Designing a minibinder against Mini-ribonuclease 3

The target is Mini-ribonuclease 3, an RNase III family protein from an unclassified Candidatus Arthromitus, and the sequence used may be just one domain. Its site is a largely hydrophobic helical surface bordered by loops and charged side chains.

Target: MFNLYTYDKKRIKSFNILSIAYIGDCVYEMYFRNYMLRKFGYIDSNKLHLEVIKYVNAKFQNDIYYKIKYLFGEEENYYFKRGRNSKVRTIPKNCSVGNYKTATGLESIVGYLYMVGDFKRLDFIFDEIFKLI

Starting binder, 88 residues: GGAIAALAYLMRNYPFEMEFLFSLMKKAIELMQLAQKKQNDNDDDDDDDDDDDDDDDDDDIADLARMARELMEFALPQLRALLEQANQ

Predicted starting complex, target first:
Amino acid sequence: MFNLYTYDKKRIKSFNILSIAYIGDCVYEMYFRNYMLRKFGYIDSNKLHLEVIKYVNAKFQNDIYYKIKYLFGEEENYYFKRGRNSKVRTIPKNCSVGNYKTATGLESIVGYLYMVGDFKRLDFIFDEIFKLI
Amino acid sequence: GGAIAALAYLMRNYPFEMEFLFSLMKKAIELMQLAQKKQNDNDDDDDDDDDDDDDDDDDDIADLARMARELMEFALPQLRALLEQANQ
């Protein structure tokens, strides 16, 4: 149901990479919110938010990328490099440029996989991430 | 309205999916507003030195507008499909 509309690979390649990364940012957060809800059960929205923000920041995304980068194939690495090498307009205070760029790369992988509809691959990647936290 | 009832159904039963789609649409609006702000700032600078290095700003405006369009074009068909399912 959530995946009613997917794109072929050629169309996705034509998207601005920051659009792909932003879609990936939203998908990434959705996976973590879902995980935290399953893990803790009945929690209020504020506690859910506090748990999720521990894992959606650029520092954590950078650190987790380097632990799981061995999982990624050629096509995923293509989107990672596009995201990492994209033009930086602004970064949050207290966020290193390196962490921000790596996080954008990881989000670009996630965005691509969601847009192409490879949800089994996304589930696998996030299951590996969840084993490490 | 059927659309309002379908939206209420989706918000109740698929809260994460709806939050995801609304986040994309909200970001698209923010990007368009930022593009508008940059366009307004460029118009205010027309009387300055005739520096021809504004090409980066024009590229940024076009990029922001393109991103806004791309996010909306991604989000709207998915929302429409969910609303159609909810109305069945």

Every structure and outcome here is computed, so the effects on binding are informed guesses rather than measurements.

The binder engages the site through its second and third helices. Its Phe20, Leu24, Leu71 and Phe74 cover a patch that includes the target's Tyr22, Ile23, Cys26 and Tyr114, with polar contacts around the edge. Each variant adds binder mutations to the running best, initially the starting design.

The complex formed with E17H and S23K is predicted to be tighter than with the starting design. The binder's Ser23 only grazes the target, whereas lysine lies against the target's Cys26 and forms a salt bridge with Glu29, despite the like charge of nearby Arg33. His17 touches the target's Phe2, as glutamate did. The salt bridge is a plausible source of the gain, though the mutations are not tested separately. Both carry forward.

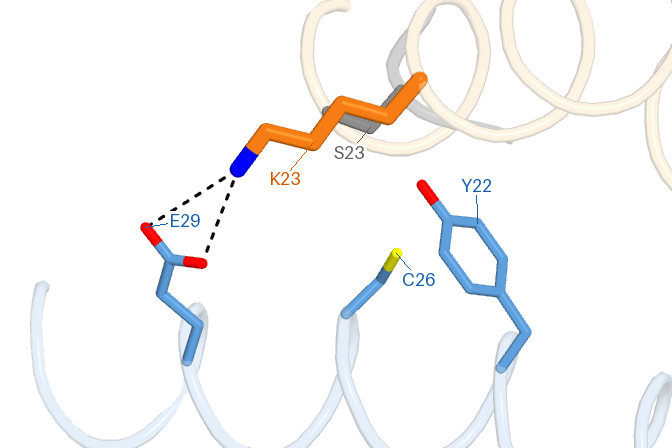
S23K beside the target's Tyr22, Cys26 and Glu29, with the old side chain gray, the new one orange and target residues blue. The close-ups each come from a single predicted structure, whose polar contacts are dashed; only those that persist from model to model count as bonds in the text.

Relative to the running best, Y14F with E70M is predicted to bind far worse. The binder's Glu70 hydrogen bonds to the target's Ser19 and the backbone of Asn16. Methionine touches the same residues but makes neither bond, and the binder's Arg66 loses its bond to the target's Ser14 backbone. Phe14 also gives up tyrosine's contact with the target's Phe2, so either mutation could contribute.

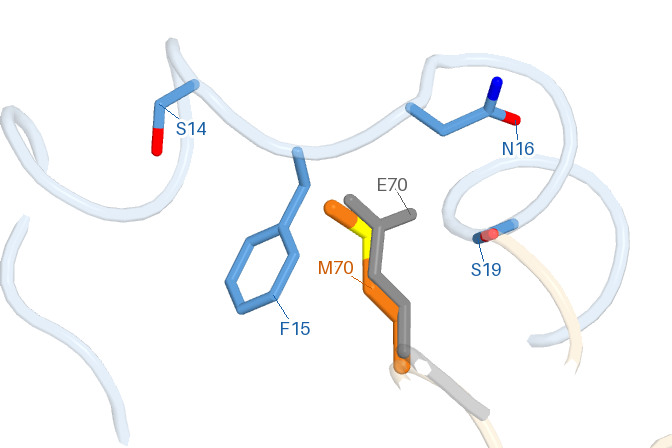
E70M with the target's Ser14, Phe15, Asn16 and Ser19.

One would expect the H17M and D56Q variant to bind much more weakly than the running best. The model cannot place it reliably on the target. His17 had rested against the target's Phe2 and Asp56 had no consistent partner, so the contacts do little to explain a loss this large.

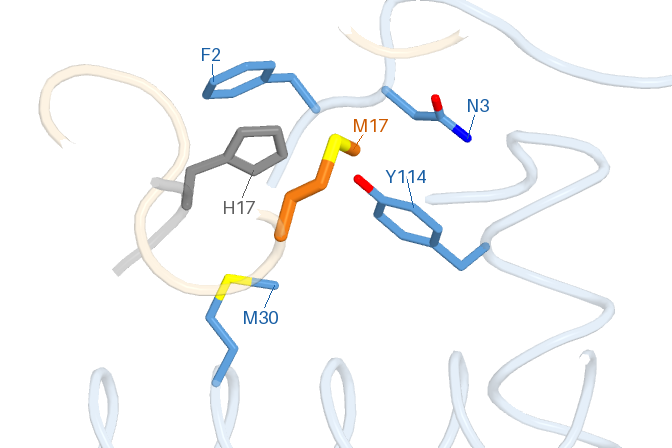
H17M laid onto the earlier design's pose, near the target's Phe2, Asn3, Met30 and Tyr114.

With L24G and F74Y, the modelled complex is likely far looser, and its arrangement is uncertain. Glycine removes the side chain that covered the target's Tyr22 and Ile23, and tends to destabilize helices. Tyrosine adds a hydroxyl to a ring nestled among the target's Tyr7, Ile23, Tyr114 and Met115, where a polar group may be hard to accommodate.

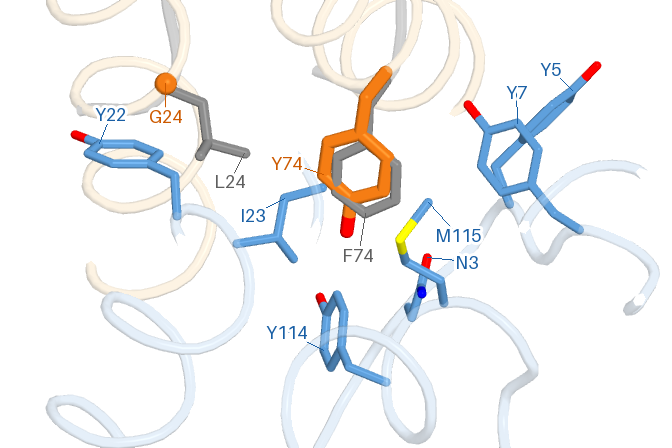
F74Y and L24G among the target's Asn3, Tyr5, Tyr7, Tyr22, Ile23, Tyr114 and Met115.

Against the running best, K27F with L71W is predicted to bind far worse. No dependable binding mode emerges. Both original residues touch the target's Tyr22, and Leu71 also meets Ser19 and Ile23, so two bulky rings may overcrowd this spot.

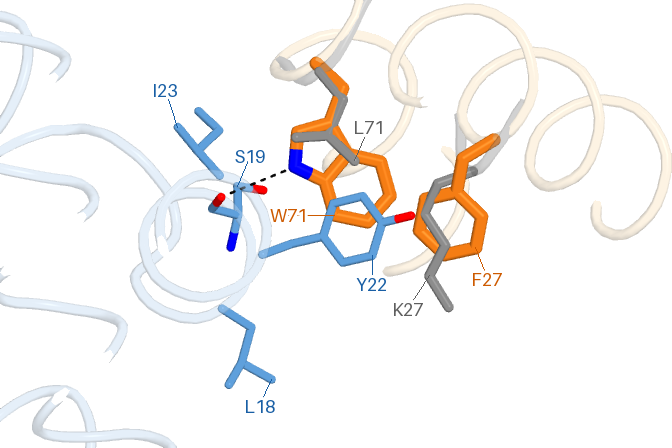
L71W and K27F around the target's Leu18, Ser19, Tyr22 and Ile23.

The D60S and E70L variant would be expected to bind much more weakly. It has no clear placement either. Serine cannot replace Asp60's salt bridges to the target's Lys87 and Arg89, and leucine's side chain cannot supply Glu70's hydrogen bonds.

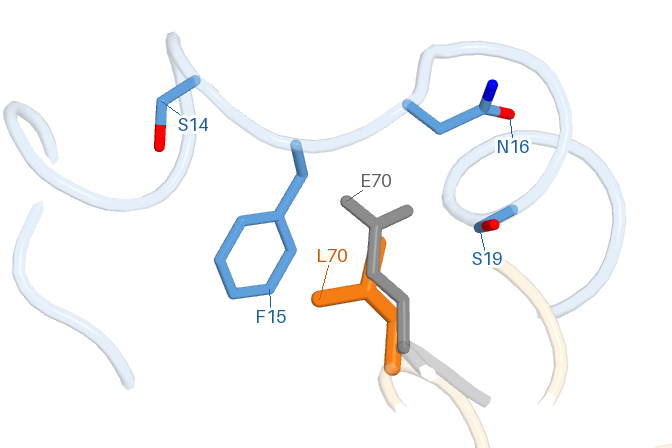
E70L with the target's Ser14, Phe15, Asn16 and Ser19.

The complex carrying M67V and E70A is predicted to be much looser. The binder's Met67 spans the target's Leu18, Ser19 and Tyr22, while the shorter valine reaches only Ser19, adding a hydrogen bond through its own backbone. Ala70 keeps contact with the target's Phe15 but loses glutamate's hydrogen bonds. Both positions seem to need more reach.

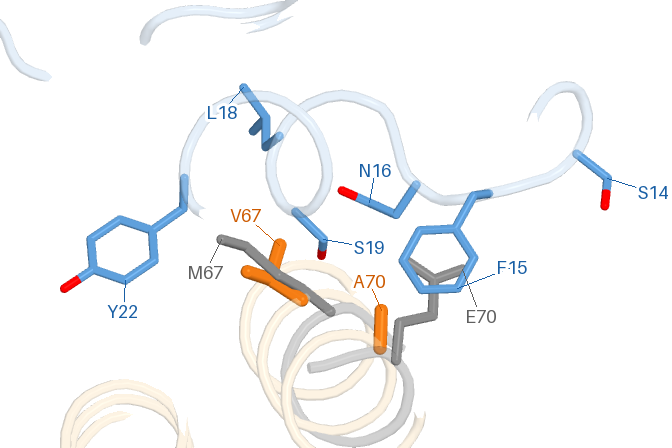
E70A and M67V beside the target's Ser14, Phe15, Asn16, Leu18, Ser19 and Tyr22.

Relative to the running best, F74Q with Q78F has far worse predicted binding. The model finds no convincing way to seat it. Glutamine at 74 replaces a ring well suited to its hydrophobic surroundings, while phenylalanine at 78 cannot make the hydrogen bond that Gln78 forms with the target's Asn3 in the running best.

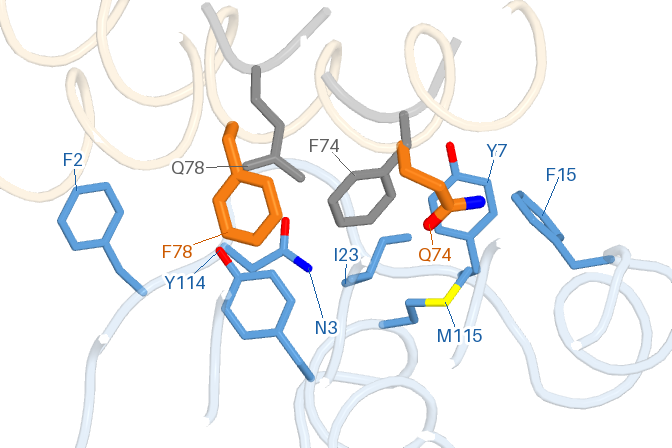
F74Q and Q78F laid onto the earlier design's pose, with the target's Phe2, Asn3, Tyr7, Phe15, Ile23, Tyr114 and Met115.

One would expect E19R with F74Q to bind much more weakly. Again the binder's position is unresolved. Glu19 had formed a salt bridge with the target's Arg33, which arginine would repel. The repeated result with F74Q suggests that the ring matters, though its loss is never tested alone.

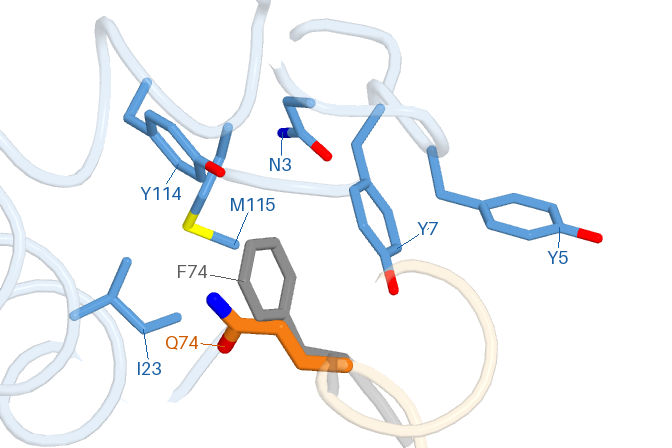
F74Q laid onto the earlier design's pose, with the target's Asn3, Tyr5, Tyr7, Ile23, Tyr114 and Met115.

With F20Q and L24M, the complex is predicted to be far looser. It too lacks a trustworthy structure. The binder's Phe20 had covered the target's Ile23, Cys26, Val27, Met30 and Tyr114, a greasy surface that probably suits glutamine poorly. Methionine at 24 is the milder change chemically, but its share is unknown.

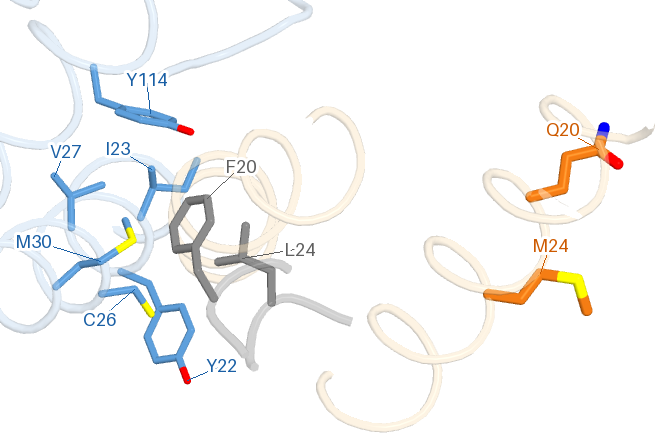
F20Q and L24M laid onto the earlier design's pose, with the target's Tyr22, Ile23, Cys26, Val27, Met30 and Tyr114.

Compared with the running best, F20Y with K27L is predicted to bind far worse. Tyr20 gains a hydrogen bond to the target's Tyr114 but loses touch with Ile23 and Val27, while Leu27 meets the target's Tyr22 as lysine did. The new bond may not repay the lost hydrophobic contact.

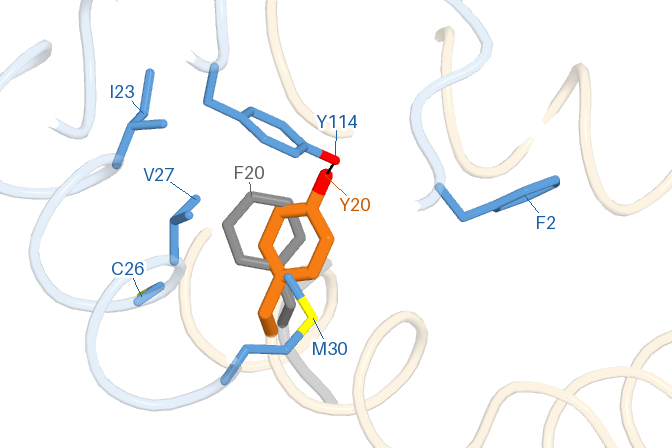
F20Y among the target's Phe2, Ile23, Cys26, Val27, Met30 and Tyr114.

The F16M and D63E variant would be expected to bind more tightly than the running best. Met16 retains phenylalanine's contacts with the target's Met30, Arg33 and Asn34 but drops Leu37, and the binder's Phe20 slips away from the target's Ile23. Glu63 preserves aspartate's salt bridge to the target's Arg89. These contacts do not explain the gain, though more flexible side chains might settle in more comfortably. Both mutations carry forward, joining E17H and S23K.

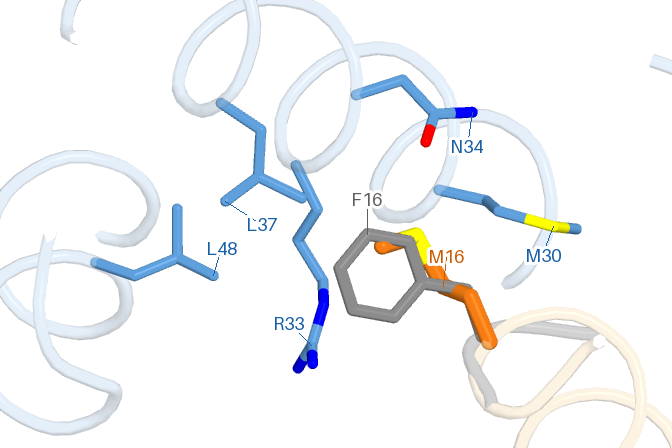
F16M beside the target's Met30, Arg33, Asn34, Leu37 and Leu48.

The modelled complex with R66E and A81R is likely about as tight as with the running best. Glu66 trades arginine's hydrogen bond to the target's Ser14 backbone for one to Asn16. Arg81 keeps alanine's contact with the target's Leu4 and adds a bond to its backbone. Gains and losses may cancel, and neither mutation is kept.

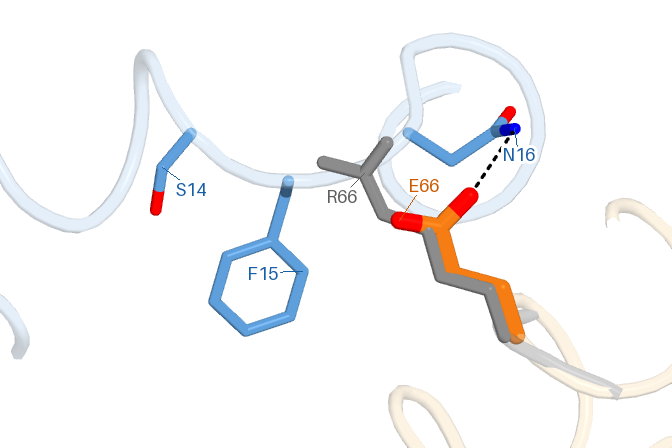
R66E near the target's Ser14, Phe15 and Asn16.

Relative to the running best, A65R with Q78F is predicted to bind worse. Position 65 has no lasting contact with the target before or after. Phe78 gives up the hydrogen bond to the target's Asn3 and only brushes its surroundings, making it the likelier cause.

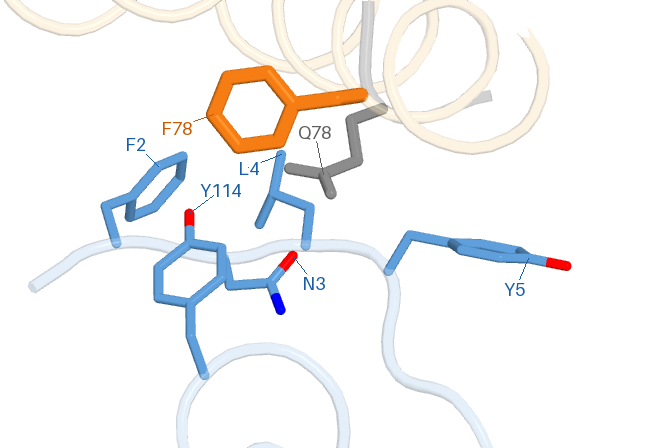
Q78F near the target's Phe2, Asn3, Leu4, Tyr5 and Tyr114.

One would expect R66E with Q78F to bind more weakly. Here Glu66 merely skims the target's Asn16, without arginine's bond to Ser14. Phe78 leans on the target's Leu4 but again lacks the Asn3 bond. Since R66E was tolerated alongside A81R, suspicion falls mainly on Q78F.

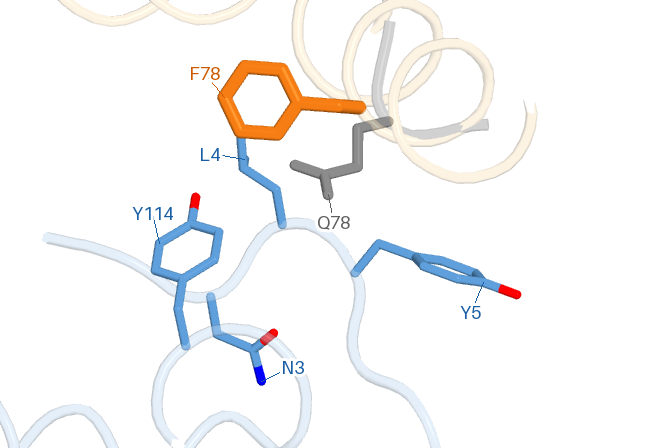
Q78F with the target's Asn3, Leu4, Tyr5 and Tyr114.

With E70H and Q78H, the computed complex is likely far looser. His78 preserves the bond to the target's Asn3 and adds contact with Tyr5. His70 keeps the bond to the target's Asn16 backbone but loses Ser19, while the binder's Glu63 and Arg66 lose their links to the target's Arg89 and Ser14. This suggests that histidine only partly stands in for Glu70.

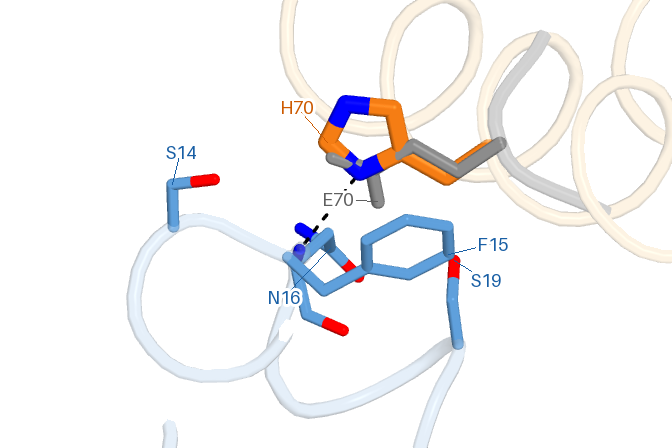
E70H with the target's Ser14, Phe15, Asn16 and Ser19.

Against the running best, M16L with F20Y is predicted to bind worse. Leu16 keeps methionine's contacts and also reaches the target's Leu37. Tyr20 again bonds to the target's Tyr114 while losing Val27, a trade that accompanies weaker predicted binding both times it appears.

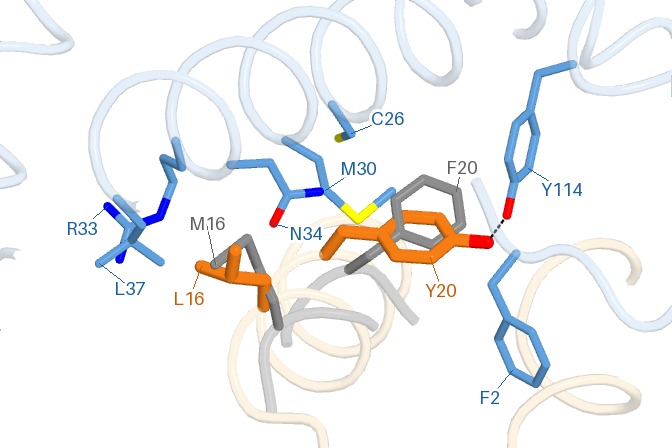
F20Y and M16L with the target's Phe2, Cys26, Met30, Arg33, Asn34, Leu37 and Tyr114.

The best design overall carries F16M, E17H, S23K and D63E. It is predicted to bind better than the start, with a confidently modelled interface.

Final binder: GGAIAALAYLMRNYPMHMEFLFKLMKKAIELMQLAQKKQNDNDDDDDDDDDDDDDDDDDDIAELARMARELMEFALPQLRALLEQANQ

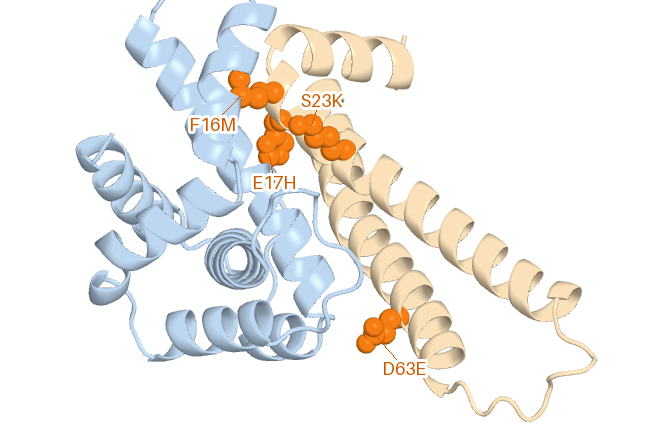
The final complex, with the target pale blue, the binder pale orange and side chains that differ from the start as orange spheres.

Because mutations came in pairs, the lessons for single positions are inferences. The predictions favor a hydrophobic center on the binder: Phe20 against the target's Cys26, Val27 and Met30, Phe74 among Tyr7, Ile23, Tyr114 and Met115, and Leu24, Met67 and Leu71 around Tyr22. Methionine at 16 and histidine at 17 suit the edge.

Around that center, they favor matched polar partners. The binder's Glu70 bonds to the target's Asn16 and Ser19, and Gln78 to Asn3. Lys23 pairs with the target's Glu29 and Glu19 with Arg33, while acids at 60 and 63 face the basic loop holding Lys87 and Arg89. The changes to avoid, on these predictions, are replacing Glu70, adding polar groups at 20 or 74, shrinking 24 or 67, crowding Tyr22 with large rings, and putting phenylalanine at 78.